# Fitting a minibinder to a helical patch on a SufBD core domain

The site posed the problem of covering leucine, isoleucine and phenylalanine side chains while also accommodating the arginine, histidine and glutamines among them. It lay mostly on helices of the target, a SUF system FeS cluster assembly SufBD core domain-containing protein from the Microgenomates group.

Target sequence: MKQIDISNQLEPVNITLSSESEQIEVVGSFLVAHGEKKEVVVTIVHAVPHTSAKITLRGVVFGGGYLSIRGKILVEKNAFHTDSFLKEEILLCDETAKAEAIPNLEIQSDDVKCSHASSISLVSSQHLHFLQSRGIAKDVALNLLIQGFLHTPQEKTA

Starting 88-residue minibinder: MSKEIIREEHEHESEGLKMILRVEKDKDGNVVSAVIELLRIPPKNKIGPYMLIRALIKTYLQKVDKVIVKTKKETITFYKNGKVEREN

Backbone model:
């Protein structure tokens, strides 16, 4: 499985799977500094049968910052037996950070497995306070939680 | 000469997670043992609690060579070198 890291891309990303049995994993982590605005646009096109893609896009947004993640999966006509999954996860570092996680699934073929998951979560003050009660400075505690968020996604569970 | 060990227990409960952090220190305040006991485990789609658990593991691996995570079904040991061991 080929992995494509788009974390440093500033322009819209378009990836087309045009070889049968092609399997890709697309990953991207995007940090939005205080007061910064960022837009991430990613389109994955399944153009032939029997391709698969797993797309994981993660954002971390500091106070006053704004992040828009627009991930799209397009399964073209006759691209049957596609297996595609889009995950968009954004962590807001405080209540002044804002974000949008906008998935788009356009399915023009039957017999496909195509799904998405998206979430926007605020860093828990209870988690910060617990770490601080262990003698960890607030900025270090926040960074530890950010690192815990950026860790690879959990595997399927029972 | 016997060694004095100071034992600390720190409870946390939120977002479906219930846990106890057990830390042992020598008389000089150095951490010699860290155990995370998970009494209730949230669904894996709840990201926050798992962020906290990973943060604690990373924190204490800077102080000791291993951190032990205990659940009702298994014990998971995390080592500073990245090795992970499981036992029932």
């Amino acid at each position: 499985m080929k992995q494509i890291d788009i974390s440093n891309q500033l322009e819209p990303v378009n990836i087309t799977l045009s070889s049968e049995s092609e399997q890709i994993e697309v990953v991207g982590s995007f940090l939005v500094a205080h007061g910064e605005k960022k837009e991430v646009v990613v389109t994955i096109v399944h153009a032939v049968p029997h391709t698969s893609a797993k797309i994981t896009l993660r954002g971390v947004v500091f106070g006053g910052g704004y992040l828009s993640i627009r991930g799209k999966i397009l399964v073209e006509k006759n691209a049957f037996h596609t297996d595609s999954f889009l995950k968009e996860e954004i962590l807001l570092c405080d209540e002044t950070a804002k974000a949008e996680a906008i998935p788009n699934l356009e399915i023009q073929s039957d017999d496909v497995k195509c799904s998405h998951a998206s979430s926007i979560s605020l860093v828990s003050s209870q988690h910060l306070h617990f770490l601080q009660s262990r003698g960890i400075a607030k900025d270090v505690a926040l960074n530890l939680l950010i690192q815990g968020f950026l860790h690879t996604p959990q595997e399927k569970t029972a | 000469m016997s060694k004095e060990i100071i034992r600390e227990e720190h409870e946390h409960e939120s977002e479906g997670l219930k846990m106890i952090l057990r830390v042992e220190k020598d008389k000089d305040g150095n951490v010699v043992s860290a155990v995370i006991e998970l009494l209730r485990i949230p669904p894996k789609n709840k990201i926050g609690p798992y962020m906290l658990i990973r943060a604690l593991i990373k924190t204490y691996l800077q102080k000791v060579d291993k951190v032990i995570v205990k659940t009702k079904k298994e014990t998971i040991t995390f080592y500073k070198n990245g090795k992970v061991e499981r036992e029932n």

The binder's first two strands lay against target Phe130 and Arg134, while its helix reached from target Leu131 across to Leu144 and Phe149. All structures and binding effects described here were computed, not measured. Each variant was made from, and compared with, the parent sequence, meaning the best design up to that point.

## Variant 1: M19L and P49Y

Binder Met19, on the second strand, rested on target Phe130, and binder Pro49, in the helix, grazed target His127. The pair of edits was predicted to improve binding, and both were carried forward.

Leu19 and Tyr49 kept the same partners, and binder Ser14 gained contact with target Gln126. The less flexible leucine may have suited the aromatic ring, but this variant could not separate the edits.

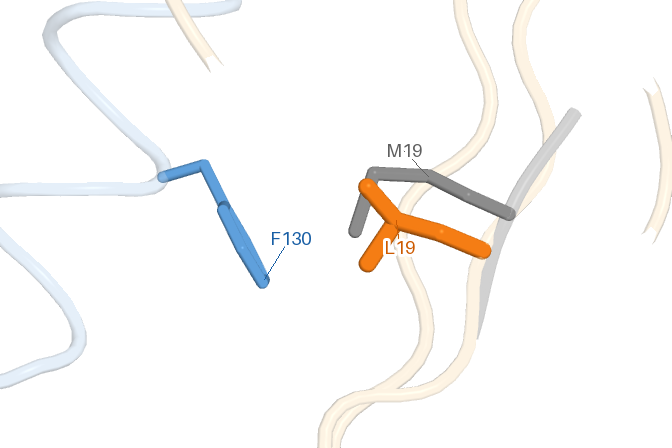
M19L beside target Phe130, with the old side chain in gray, the new one in orange and the target in blue. Dashes in these pictures mark polar contacts in a single prediction; only those that persist from model to model count as bonds in the text.

## Variant 2: M51S and A55E

In the binder helix, Met51 touched target Leu91, Leu145, Gly148 and Phe149, while Ala55 sat against target Leu131 and Leu144. Predicted binding was greatly reduced, and the parent sequence stayed.

No reliable pose emerged. Placing a carboxylate between leucines was a plausible cost, although either edit could have contributed.

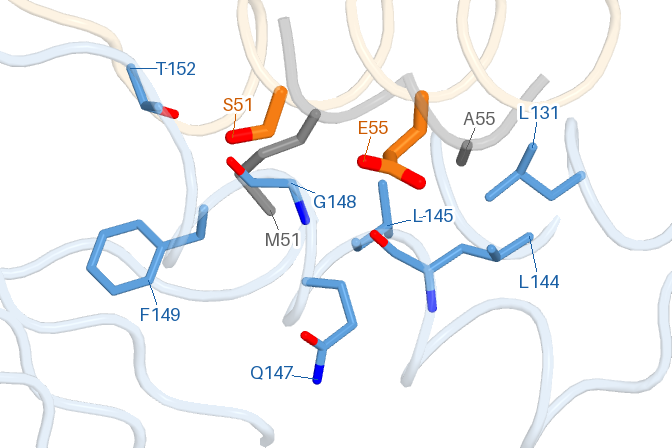
M51S and A55E with target Leu131, Leu144, Leu145, Gly148 and Phe149.

## Variant 3: E11D

Binder Glu11, on the first strand, had only marginal contact with target Phe130. The variant was predicted to bind far worse and was dropped.

Asp11 was equally peripheral, so contacts did not explain the loss. Aspartate's lower preference for strands may have mattered.

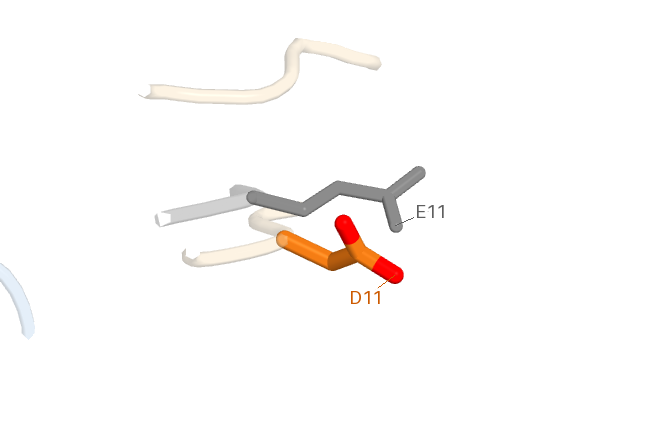
E11D, with no target residue near enough to be drawn.

## Variant 4: K58N

Lys58 of the binder helix lay against target Leu144. This edit was predicted to destabilize the complex severely and was not kept.

Asn58 hardly reached that leucine, although binder Tyr50 picked up target Thr152. Lysine's long hydrocarbon stem probably provided cover that a short amide could not, and asparagine also suits helices less well.

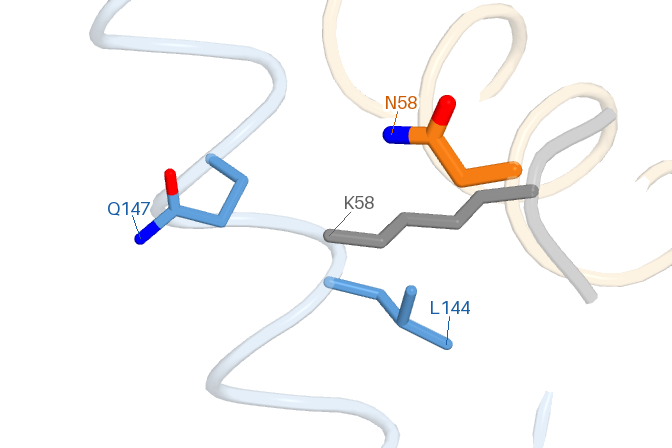
K58N with target Leu144 and Gln147.

## Variant 5: L21V

On the second strand, binder Leu21 leaned on target Arg134. The edit was predicted to impair binding, so leucine stayed.

Val21 touched target Phe130 instead. The shorter branch apparently could not reach the arginine's stem.

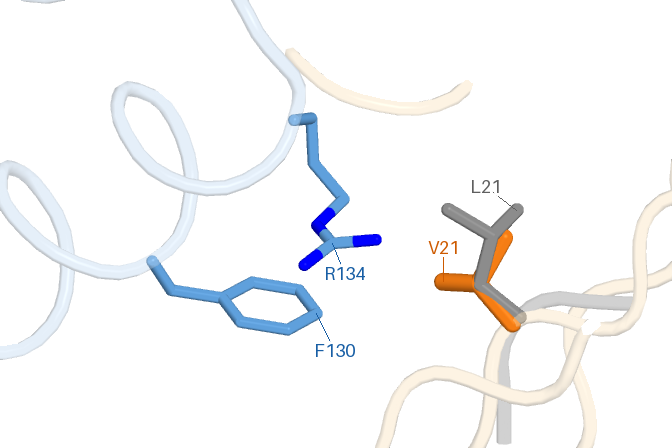
L21V with target Phe130 and Arg134.

## Variant 6: H12L and M51I

Binder His12, on the first strand, contacted target Gln126 and Phe130, and binder Met51 occupied the patch around target Leu145 and Phe149. Together the edits were predicted to be very harmful, and neither was retained.

The complex could not be modelled with confidence. Losing a polar ring, adding a β-branched residue to the helix, or both may have been responsible.

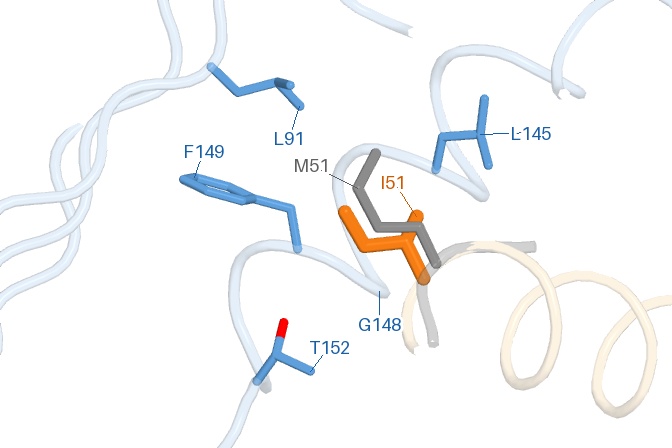
M51I with target Leu91, Leu145, Gly148, Phe149 and Thr152.

## Variant 7: I47L and A55F

In the binder helix, Ile47 touched target Phe149, and Ala55 faced target Leu131 and Leu144. Predicted binding fell sharply, leaving the parent sequence in place.

The binder's placement became uncertain. A phenyl ring probably crowded a space suited to a methyl group, though that edit was not tested alone.

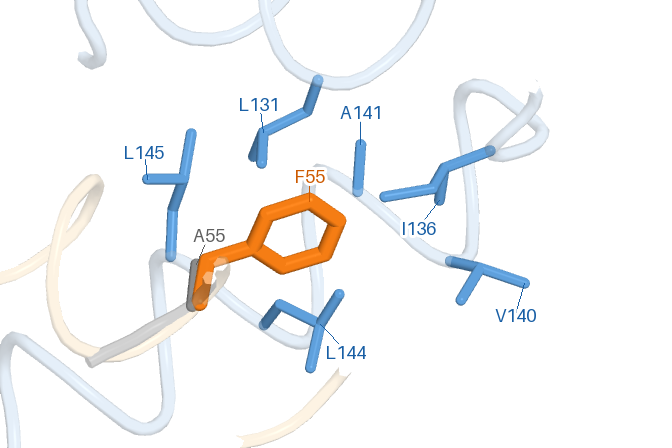
A55F, overlaid on the earlier design's pose, with target Leu131, Ile136, Leu144 and Leu145.

## Variant 8: L56A

Binder Leu56 projected from the helix onto target Phe130 and Leu131. Trimming it was predicted to impair binding greatly, and the edit was discarded.

There was no dependable pose to inspect. Alanine likely left a gap in the hydrophobic center of the interface.

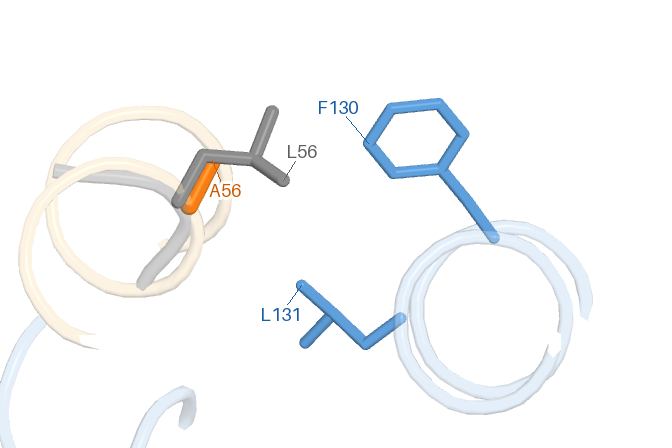
L56A with target Phe130 and Leu131.

## Variant 9: M51F

Binder Met51 lay among target Leu91, Leu145, Gly148 and Phe149. With phenylalanine there, the binder was predicted to bind much worse, and methionine remained.

No trustworthy arrangement was found. A rigid ring may have fitted poorly where a flexible chain could adapt.

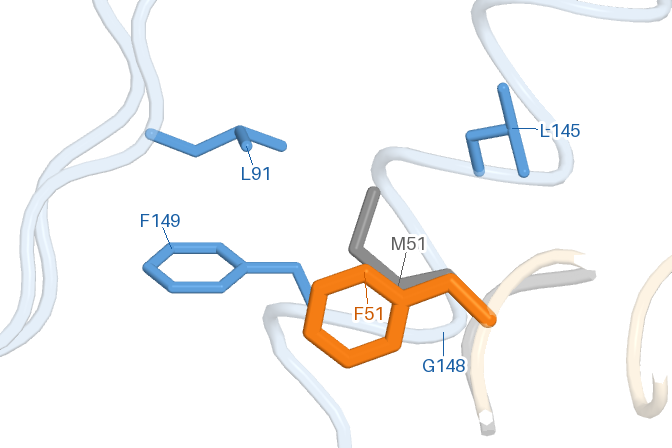
M51F with target Leu91, Leu145, Gly148 and Phe149.

## Variant 10: T59Y

Farther along the helix, binder Thr59 touched only target Ile136. The edit was predicted to stabilize the complex and entered the parent sequence.

Tyr59 spanned target Ile136 and Leu144. Binder Arg54 also gained target Pro153, and binder Ala55 gained target Leu145. The ring probably covered nonpolar surface beyond threonine's reach.

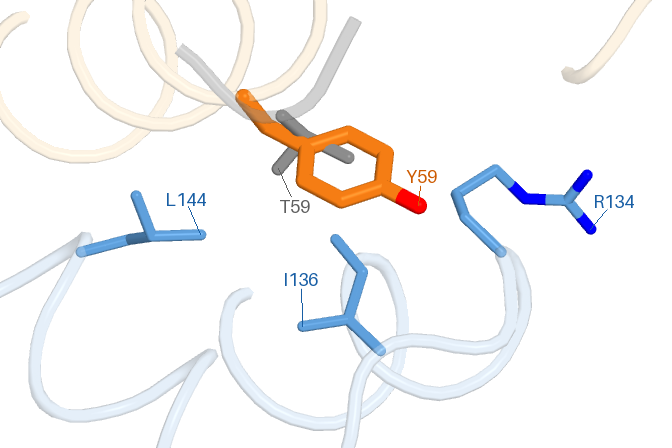
T59Y with target Arg134, Ile136 and Leu144.

## Variant 11: E8D and M51F

Binder Glu8, on the first strand, had begun in a salt bridge with target Arg134 but now only brushed it. Binder Met51 contacted target Leu91, Leu145 and Phe149. Predicted binding was reduced, and both edits were set aside.

Asp8 had no consistent partner, and Phe51 touched target Gly148 and Phe149 but neither leucine. Binder His12, Ile47 and Arg54 lost contacts, while binder Leu52 gained target Phe130. A poorly fitting ring would agree with variant 9, though E8D's share was unknown.

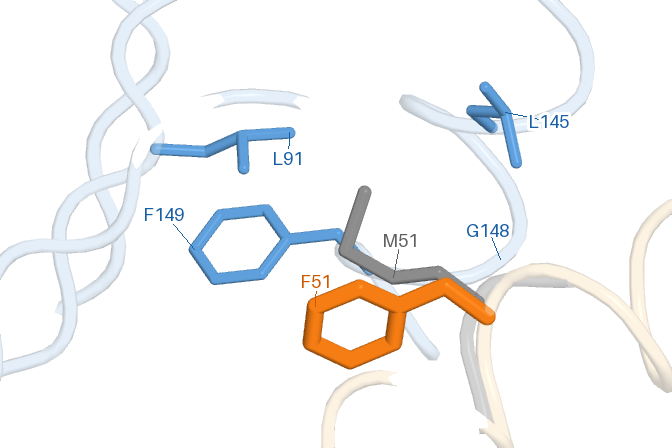
M51F shown against target Leu91, Leu145, Gly148 and Phe149.

## Variant 12: Y49P

Binder Tyr49 skimmed target His127, and this edit restored the original proline. The reversion was predicted to be helpful and was carried forward.

Pro49 remained marginal. Elsewhere, binder Ile47 gained target Glu89, binder Leu52 gained target Phe130, and binder His12 lost target His127. Proline may have acted indirectly by shaping the early part of the helix. This hinted, without proof, that M19L had supplied the benefit in variant 1.

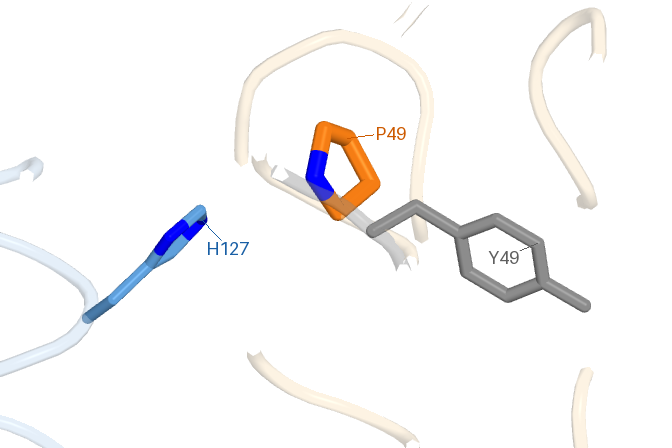
Y49P with target His127.

## Variant 13: Y60R

Tyr60 of the binder helix made only glancing contact with target Arg134. Arginine here was predicted to be very harmful and was rejected.

Arg60 was just as marginal, but binder His12 lost target Gln126, and binder Leu21 lost target Phe130 and Arg134. Charge repulsion, or loss of a ring supporting the binder's strands, could have explained this.

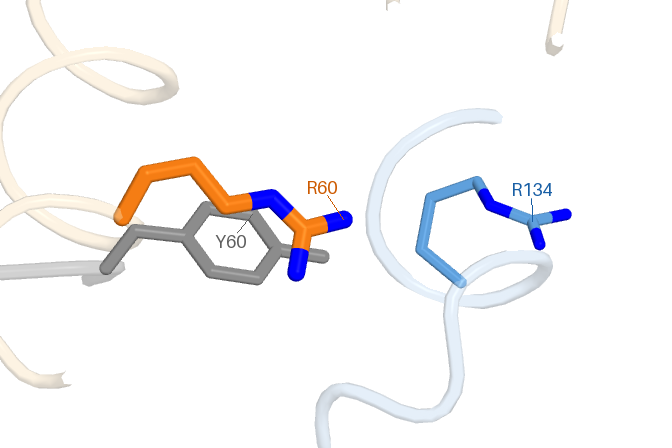
Y60R with target Arg134.

## Variant 14: H10F

Binder His10, on the first strand, lay against target Phe130 and Arg134 and hydrogen-bonded to the latter. Predicted binding was essentially unchanged, and the parent sequence kept histidine.

Phe10 retained both partners without the hydrogen bond, suggesting that a flat ring was sufficient.

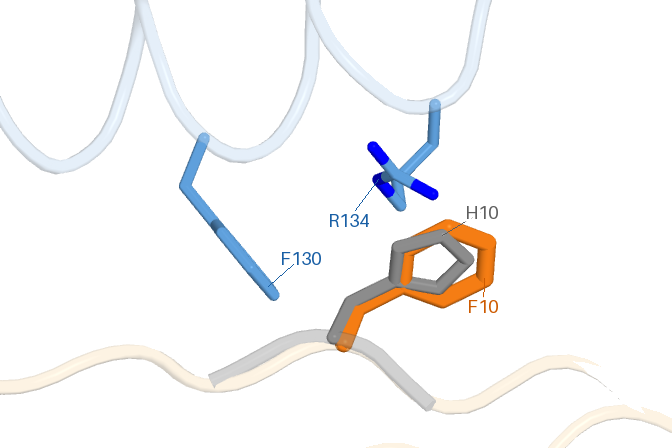
H10F with target Phe130 and Arg134.

## Variant 15: M51S

Binder Met51 again touched target Leu91, Leu145, Gly148 and Phe149. Serine was predicted to be roughly harmless but offered no clear gain, and it was not adopted.

Ser51 gave up both leucines, kept the other partners and hydrogen-bonded to the backbone of target Phe149. Binder Leu52 lost target Phe130. The new bond may have offset the lost packing. This pointed to A55E as the problem in variant 2, although the parent sequence had since changed.

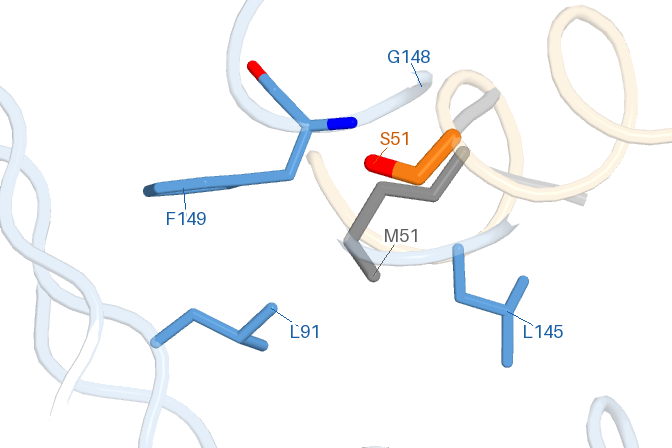
M51S with target Leu91, Leu145, Gly148 and Phe149.

## The final design and what the target wants

Variant 12 was the best overall. It differed from the start only by M19L and T59Y and was predicted to bind far better, with a confidently modelled interface.

Final sequence: MSKEIIREEHEHESEGLKLILRVEKDKDGNVVSAVIELLRIPPKNKIGPYMLIRALIKYYLQKVDKVIVKTKKETITFYKNGKVEREN

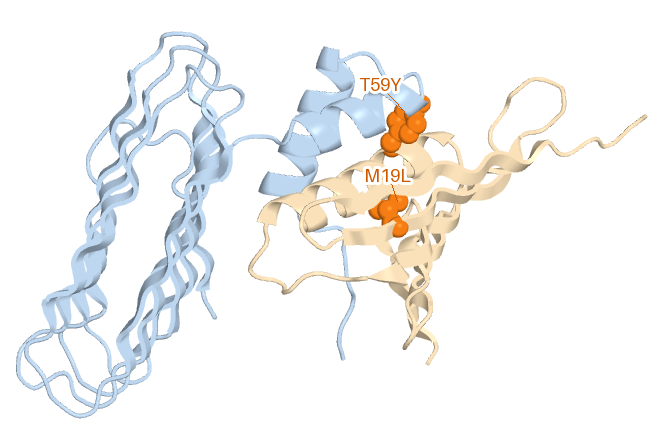
The whole final complex, with the target in pale blue, the binder in pale orange and the side chains changed by M19L and T59Y as orange spheres.

On the binder helix, the predictions favored Leu56 against target Phe130 and Leu131, a long stem at 58 over target Leu144, and tyrosine at 59 bridging target Ile136 and Leu144. They preferred proline to tyrosine at 49, and probably a small residue at 55, which was only edited in pairs. Position 51 accepted flexible methionine or small, hydrogen-bonding serine.

On the binder strands, they favored a ring at 10 and leucine at 21, and probably at 19, around target Phe130 and Arg134. They argued against shortening binder residues 21, 56 or 58, against phenylalanine at 51 and, less certainly, against charge or bulk at 55. They also strongly disfavored aspartate at 11 and arginine at 60, although both positions scarcely met the target.